Editing a minibinder against Gluconobacter acylphosphatase

The starting design is an 89-residue minibinder that lays two helices against acylphosphatase from Gluconobacter.

Target sequence: MVREIRLEGHFDPERLRAFAMARARLLAIEITEMSVSQTRFTARIEGEDVLLGMFEMACLLGPSGCLVTHVETCA

Starting binder sequence: SKMYLAMAEEAGANVLEDAKDPNTTKEQVQIKIAQLAGFVESIDDPGNEKVRKVKKASRQLLKDSKGAKDNADLRIALNAYQAKMKEIL

Backbone model:
């Protein structure tokens, strides 16, 4: 399964990038593309559908120092 | 759902760290608490005793968050939530 994630907010890019990579490793999913800025996070992910959903929710909650203000729905 | 509950505990620890940061406003912490509570409410595991208890804990955290005057009040609520999570998990 492949999904794309797009979040907007106020981010620490290095912290959010590290969080996403660690969580992907924990959930045994692959991040094939990722872009992180102070206001935007996008990622293309591959893995088991349930685990992709868990990764999306993990990113919404995020690490300390990162606040999500908007989630773009990707159909 | 065991992984979802672990995520809820970790998220609480992260929000508590935000509440300790003098650069993080009360409103920002309250938003993250609401996001955490929403995540917990979305867990679909009826009949799971731990899920039910965690939902109760997150509802209390959200209630306490709405009444908080400052980050000190929020830290009290988050510490209580964290203690409850360790008891449940």
């Amino acid at each position: 399964m492949v999904r794309e994630i797009r979040l907007e907010g106020h981010f620490d890019p290095e912290r959010l990038r590290a969080f996403a990579m660690a969580r992907a490793r924990l959930l045994a999913i692959e991040i094939t593309e990722m872009s992180v800025s102070q206001t935007r996070f996008t990622a293309r992910i591959e893995g088991e559908d349930v685990l992709l959903g868990m990764f999306e929710m993990a990113c919404l909650l995020g690490p300390s120092g990162c606040l999500v203000t908007h989630v773009e729905t990707c159909a | 759902s065991k992984m979802y509950l672990a995520m809820a505990e970790e998220a609480g620890a992260n929000v508590l760290e935000d509440a300790k940061d003098p650069n993080t406003t009360k409103e920002q912490v309250q938003i993250k608490i609401a996001q955490l509570a929403g995540f917990v409410e979305s867990i679909d595991d009826p009949g799971n005793e731990k899920v039910r208890k965690v939902k109760k804990a997150s509802r209390q955290l959200l209630k306490d968050s709405k009444g908080a005057k400052d980050n000190a009040d929020l830290r009290i609520a988050l510490n209580a939530y964290q203690a409850k999570m360790k008891e449940i998990l």

Helix 1 of the binder sets M3, Y4, M7 and A11 against a hydrophobic patch formed by target L27, M54, M57, A58 and L61, then continues to the target loop spanning G62 to G65. Helix 2 meets the same loop, the strand from C66 to V68 and, through binder F39, part of the patch. All structures here are computed, and each effect is judged from the predicted interface, with nothing measured in a laboratory. Each step edits the best design so far, called the current lead.

The first edit is D18P. Binder D18, in helix 1, rests against target S64 and hydrogen bonds to the backbone of G65. The edit is predicted to impair binding severely. The variant cannot be placed reliably on the target, probably because proline gives up the hydrogen bond and may also distort the helix.

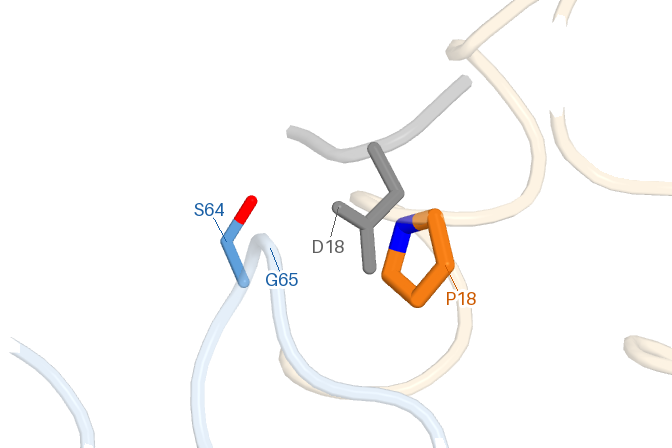
D18P beside target S64 and G65, with the old side chain in gray, the new one in orange and target residues in blue. Each close-up shows one of several predicted models, with close polar atoms joined by dashes; some don't hold up in repeat predictions, and the text doesn't count them.

Step 2 pairs E10Q with D18L, replacing both the glutamate that forms a salt bridge with target R23 and the aspartate at the target loop. The pair is computed to be strongly unfavorable, and again no dependable bound arrangement emerges. Losing either polar interaction could be responsible, although both variants lacking D18 fare alike.

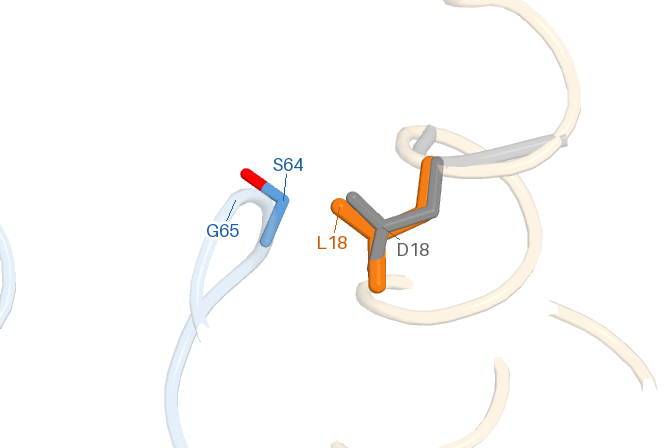
D18L near target S64 and G65, with the variant laid onto the earlier design's pose.

In step 3, M3V shortens a helix 1 side chain that lies against target L27 and M54. The edit is predicted to be tolerated, with no clear change, and is not kept. V3 touches target L26, and its neighbors shift: binder Y4 gains target L27 and L51, M7 trades target M57 and A58 for R23, and A11 leaves target L61. These gains and losses may roughly cancel.

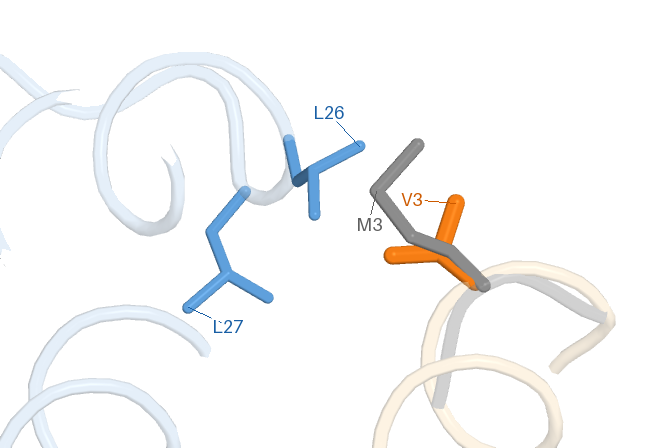
M3V with target L26 and L27, the old binder laid onto the new pose.

Step 4 moves to helix 2 with K32L. The lysine lies along target L67 and hydrogen bonds to the backbone of P63 and C66. Leucine is predicted to be highly damaging and leaves the binder's placement uncertain. It has no side-chain donor for backbone carbonyls, which suggests that hydrophobic contact alone is insufficient here.

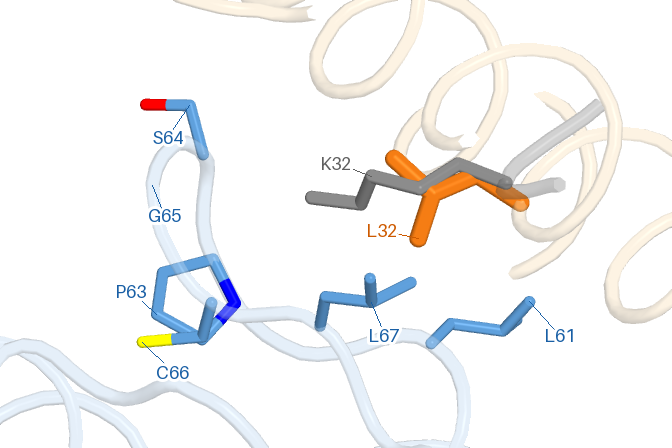
K32L among target L61, P63, S64, G65, C66 and L67.

Step 5, K20Y, changes a helix 1 residue that makes no consistent contact with the target. It is predicted to improve binding, and Y20 enters the current lead. The tyrosine has no regular target partner either, so the contacts do not explain the gain.

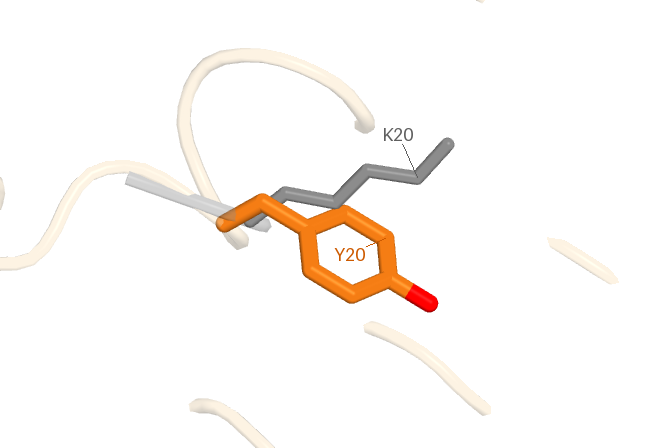
K20Y, with no target residue near enough to draw.

Step 6 combines A11S and K32R. Binder A11 touches target L61, while K32 engages target L67 and the backbone of P63 and C66. The combination is computed to be favorable, and both edits are carried forward. S11 stays against L61, and R32 keeps the L67 contact while hydrogen bonding to the target backbone at L61, G62 and P63. Arginine's broad guanidinium group plausibly suits this cluster of carbonyls, but neither edit is tested alone, so neither can take the credit.

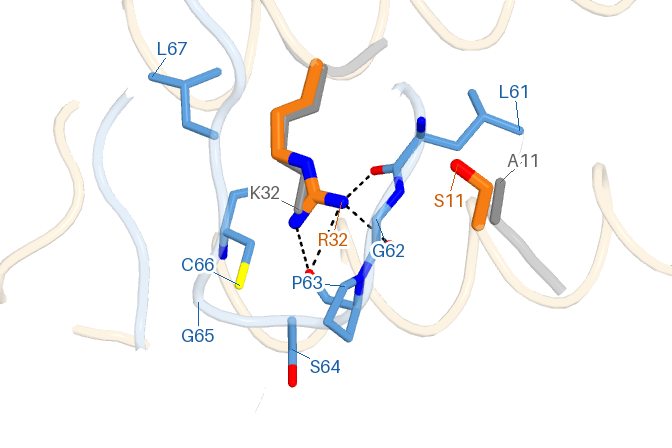
K32R and A11S with target residues L61 through L67.

Step 7 tries M7V on a helix 1 methionine that, in the current lead, nestles against target M57 and A58. The edit is predicted to diminish binding sharply. Valine only grazes target R23, A58 and L61, and seems too short to fill the space that methionine occupies.

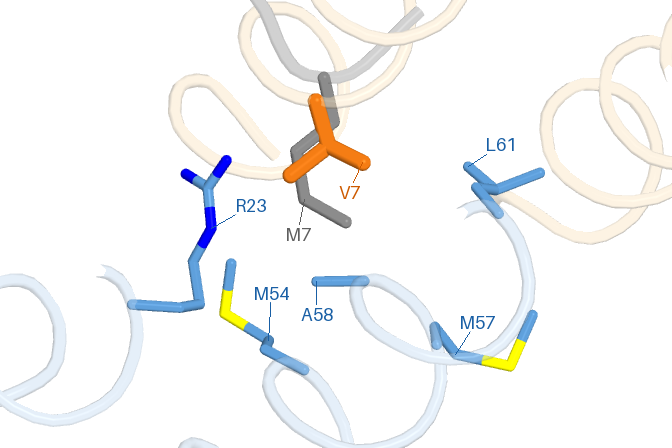
M7V facing target R23, M54, M57, A58 and L61.

In step 8, G38K adds a long, charged side chain at a helix 2 position with no persistent target contact. This is computed to be very unfavorable. K38 finds no stable partner, and binder R32 loses its contact with target L67. The harm may be indirect, perhaps through a change in how helix 2 sits.

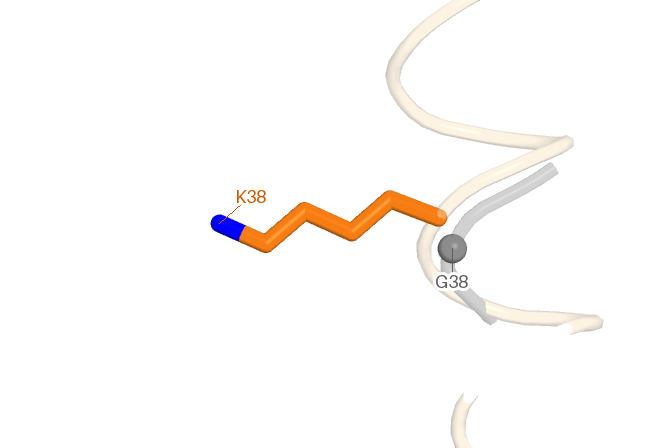
G38K, with no target residue within drawing range.

Step 9, R32M, replaces the arginine that lies on target L67 and bonds to the backbone of L61, G62 and P63. Methionine is predicted to impair binding. It preserves the L67 contact but none of the hydrogen bonds, making their loss the likely cost.

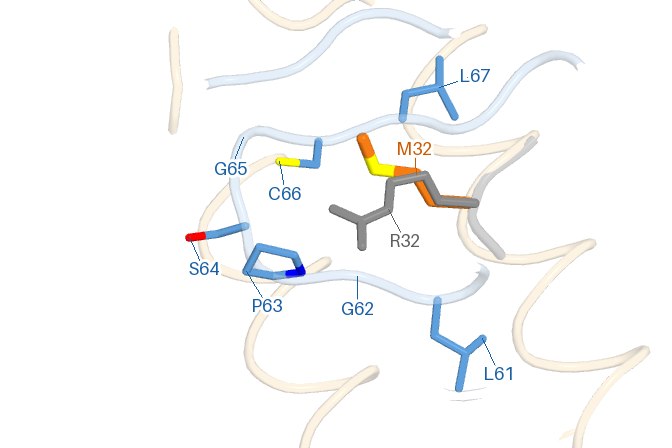
R32M alongside target residues L61 through L67.

Step 10 exchanges the same loop-binding arginine for a polar residue, R32Q. The edit is predicted to be severely damaging, and the modelled complex is too uncertain to interpret. Glutamine can donate hydrogen bonds but is shorter and neutral. Taken with leucine and methionine, it suggests that this site rewards reach and positive charge together.

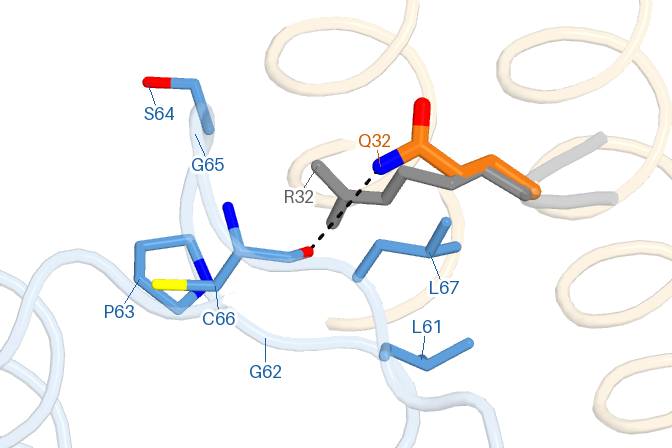
R32Q alongside target residues L61 through L67.

Step 11 is E17H. In the current lead, this helix 1 glutamate touches target S64 and hydrogen bonds to it. The edit is predicted to diminish binding. Histidine remains against S64 without the hydrogen bond, so the flexible carboxylate appears to be the better partner for the serine.

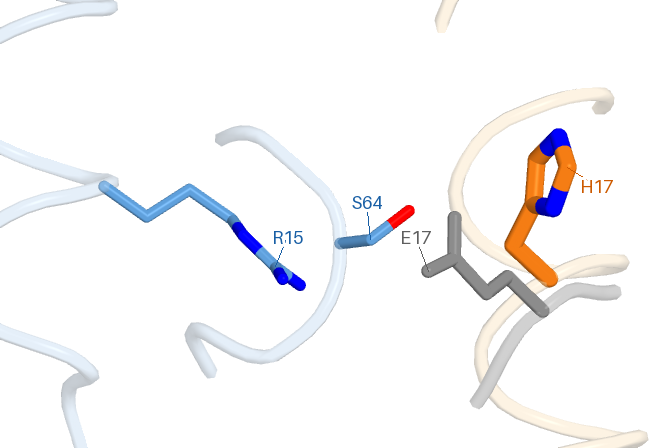
E17H near target R15 and S64.

Step 12 introduces Q35R in helix 2, where glutamine hydrogen bonds to the backbone of target V68. The change is computed to be unfavorable. R35 retains that bond and adds packing against target L60 and V68, but binder R32 comes away from target L67. A second arginine one helical turn away may crowd or repel the first.

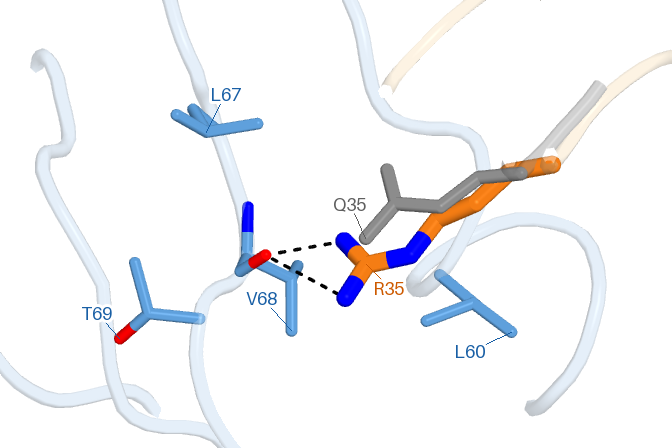
Q35R with target L60, L67, V68 and T69.

In step 13, Q35W replaces the same partner of target V68 with a large aromatic residue. It is predicted to impair binding greatly. W35 leans on target L60 and L61, and binder L36 also reaches L61, but the V68 hydrogen bond disappears and binder M7 loses target M57. Both edits at position 35 suggest that extra bulk gains local packing at the expense of contacts elsewhere.

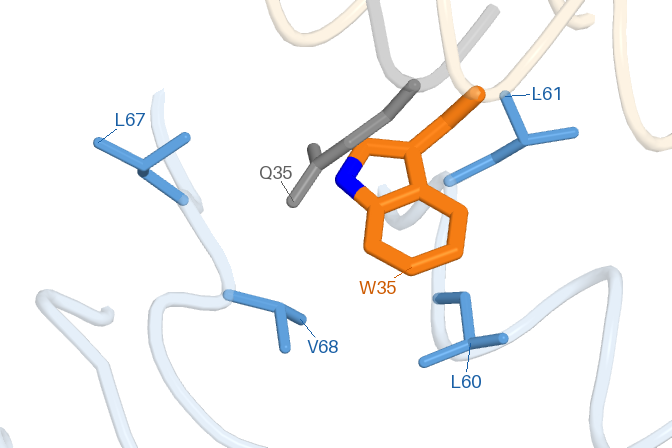
Q35W with target L60, L61, L67 and V68.

Step 14, Y4W, enlarges the helix 1 ring that sits on target M54. The edit is predicted to be damaging. Tryptophan reaches target M57 as well as M54, so the contacts offer no clear reason for the decline. Touching more of the target does not guarantee a better fit.

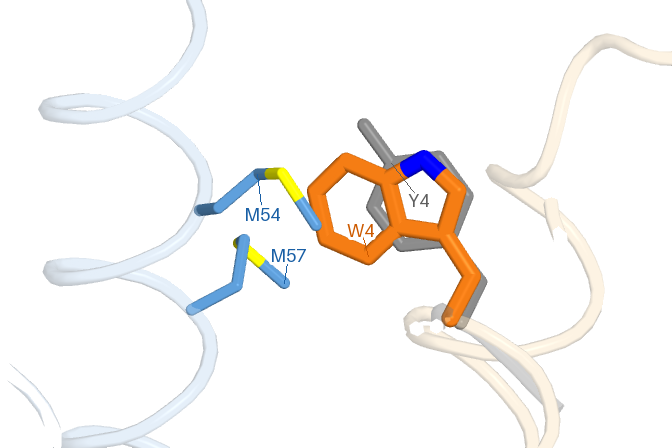
Y4W against target M54 and M57.

Step 15 returns with M7I to the methionine resting on target M57 and A58. Isoleucine is computed to be strongly unfavorable, and it retains only A58. Like valine, it branches close to the backbone, and it probably cannot follow methionine's long, flexible path into the patch.

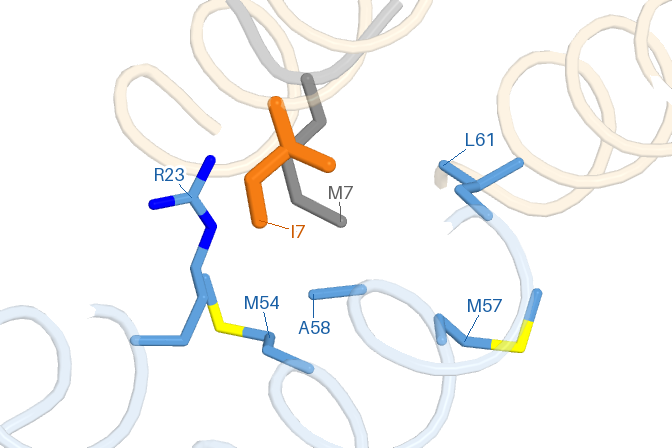
M7I facing target R23, M54, M57, A58 and L61.

Step 16 makes T24F in the loop between binder helices 1 and 2, where threonine has no lasting contact with the target. The edit is predicted to boost binding, and F24 joins the current lead. Its ring settles against target G65. Glycine leaves the backbone exposed, which likely offers a good surface for a flat aromatic group.

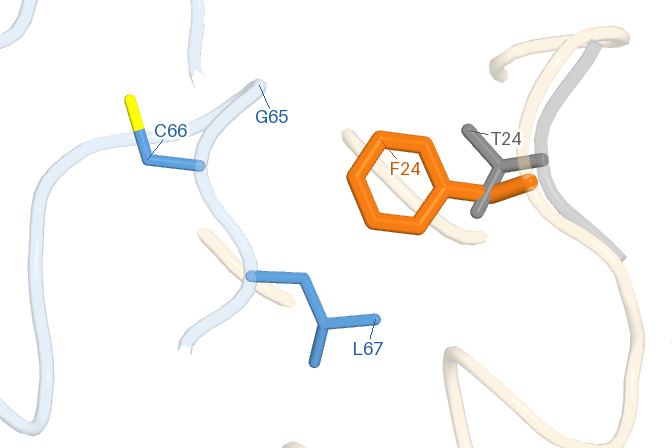
T24F beside target G65, C66 and L67.

In step 17, Y4F removes the hydroxyl from the tyrosine lying on target M54. This is predicted to diminish binding. F4 still touches M54, so the contacts leave the loss unexplained, as they do for tryptophan.

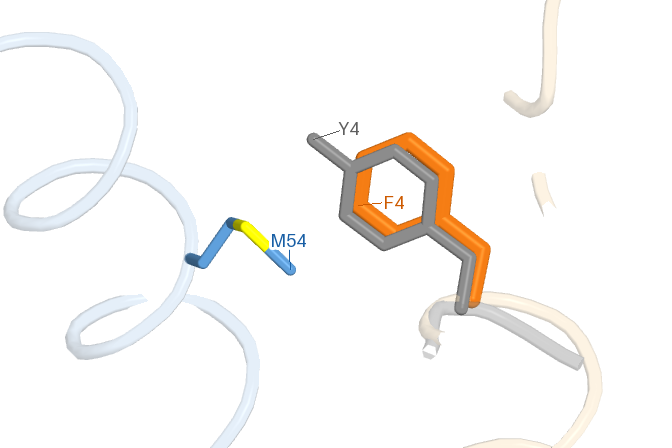
Y4F against target M54.

Step 18 combines Y4E and N23D. Binder Y4 covers target M54, while N23, in the binder's loop, has no regular target partner. The pair is predicted to be highly damaging. Neither new residue holds a contact with the target, and the binder sits differently. Placing a charge beside the hydrophobic patch is a plausible cause, though a contribution from N23D cannot be excluded.

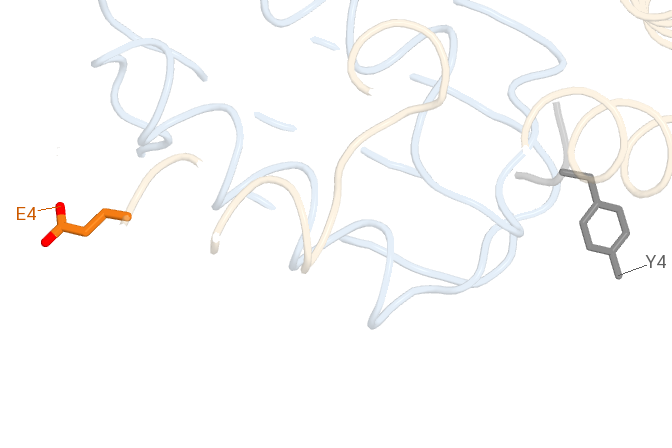
Y4E, with the old binder laid onto the new pose and no target residue close enough to draw.

The best design overall carries A11S, K20Y, T24F and K32R. Together these edits are predicted to improve binding greatly over the start, and the interface is modelled with confidence.

Final binder sequence: SKMYLAMAEESGANVLEDAYDPNFTKEQVQIRIAQLAGFVESIDDPGNEKVRKVKKASRQLLKDSKGAKDNADLRIALNAYQAKMKEIL

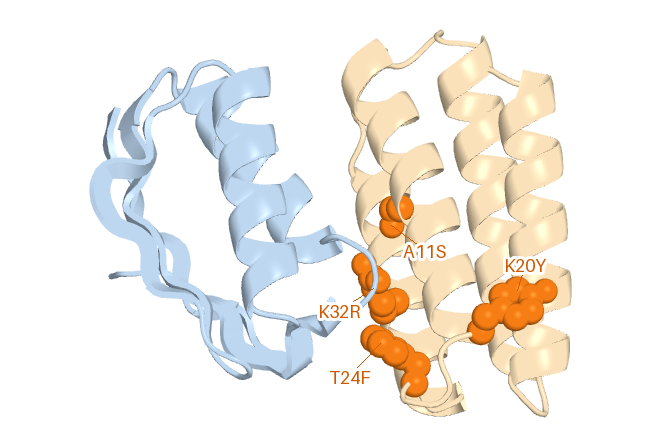
The final complex, with the target in pale blue, the binder in pale orange and side chains that differ from the start as orange spheres.

The predictions favor a binder that covers this target's hydrophobic patch and hydrogen bonds to the adjoining loop and strand. At the patch, they prefer a long, unbranched methionine at binder position 7 and tyrosine at 4, while position 3 accepts valine. Binder F39 also covers the patch, N14 meets the loop, Q28 and I31 flank target L67, and E10 pairs with target R23, though none of these is tested alone.

Along the loop and strand, the predictions favor a long, positively charged donor at binder position 32, carboxylates at 17 and 18, glutamine at 35, and an aromatic ring at 24 over target G65. Tyrosine at 20 is also favored, for no evident structural reason. They disfavor branching near the backbone at 7, neutral side chains at 32, proline at 18, extra bulk at 4 or 35, and lysine at 38. Above all, they argue against trading a hydrogen bond to the target's backbone for hydrophobic contact.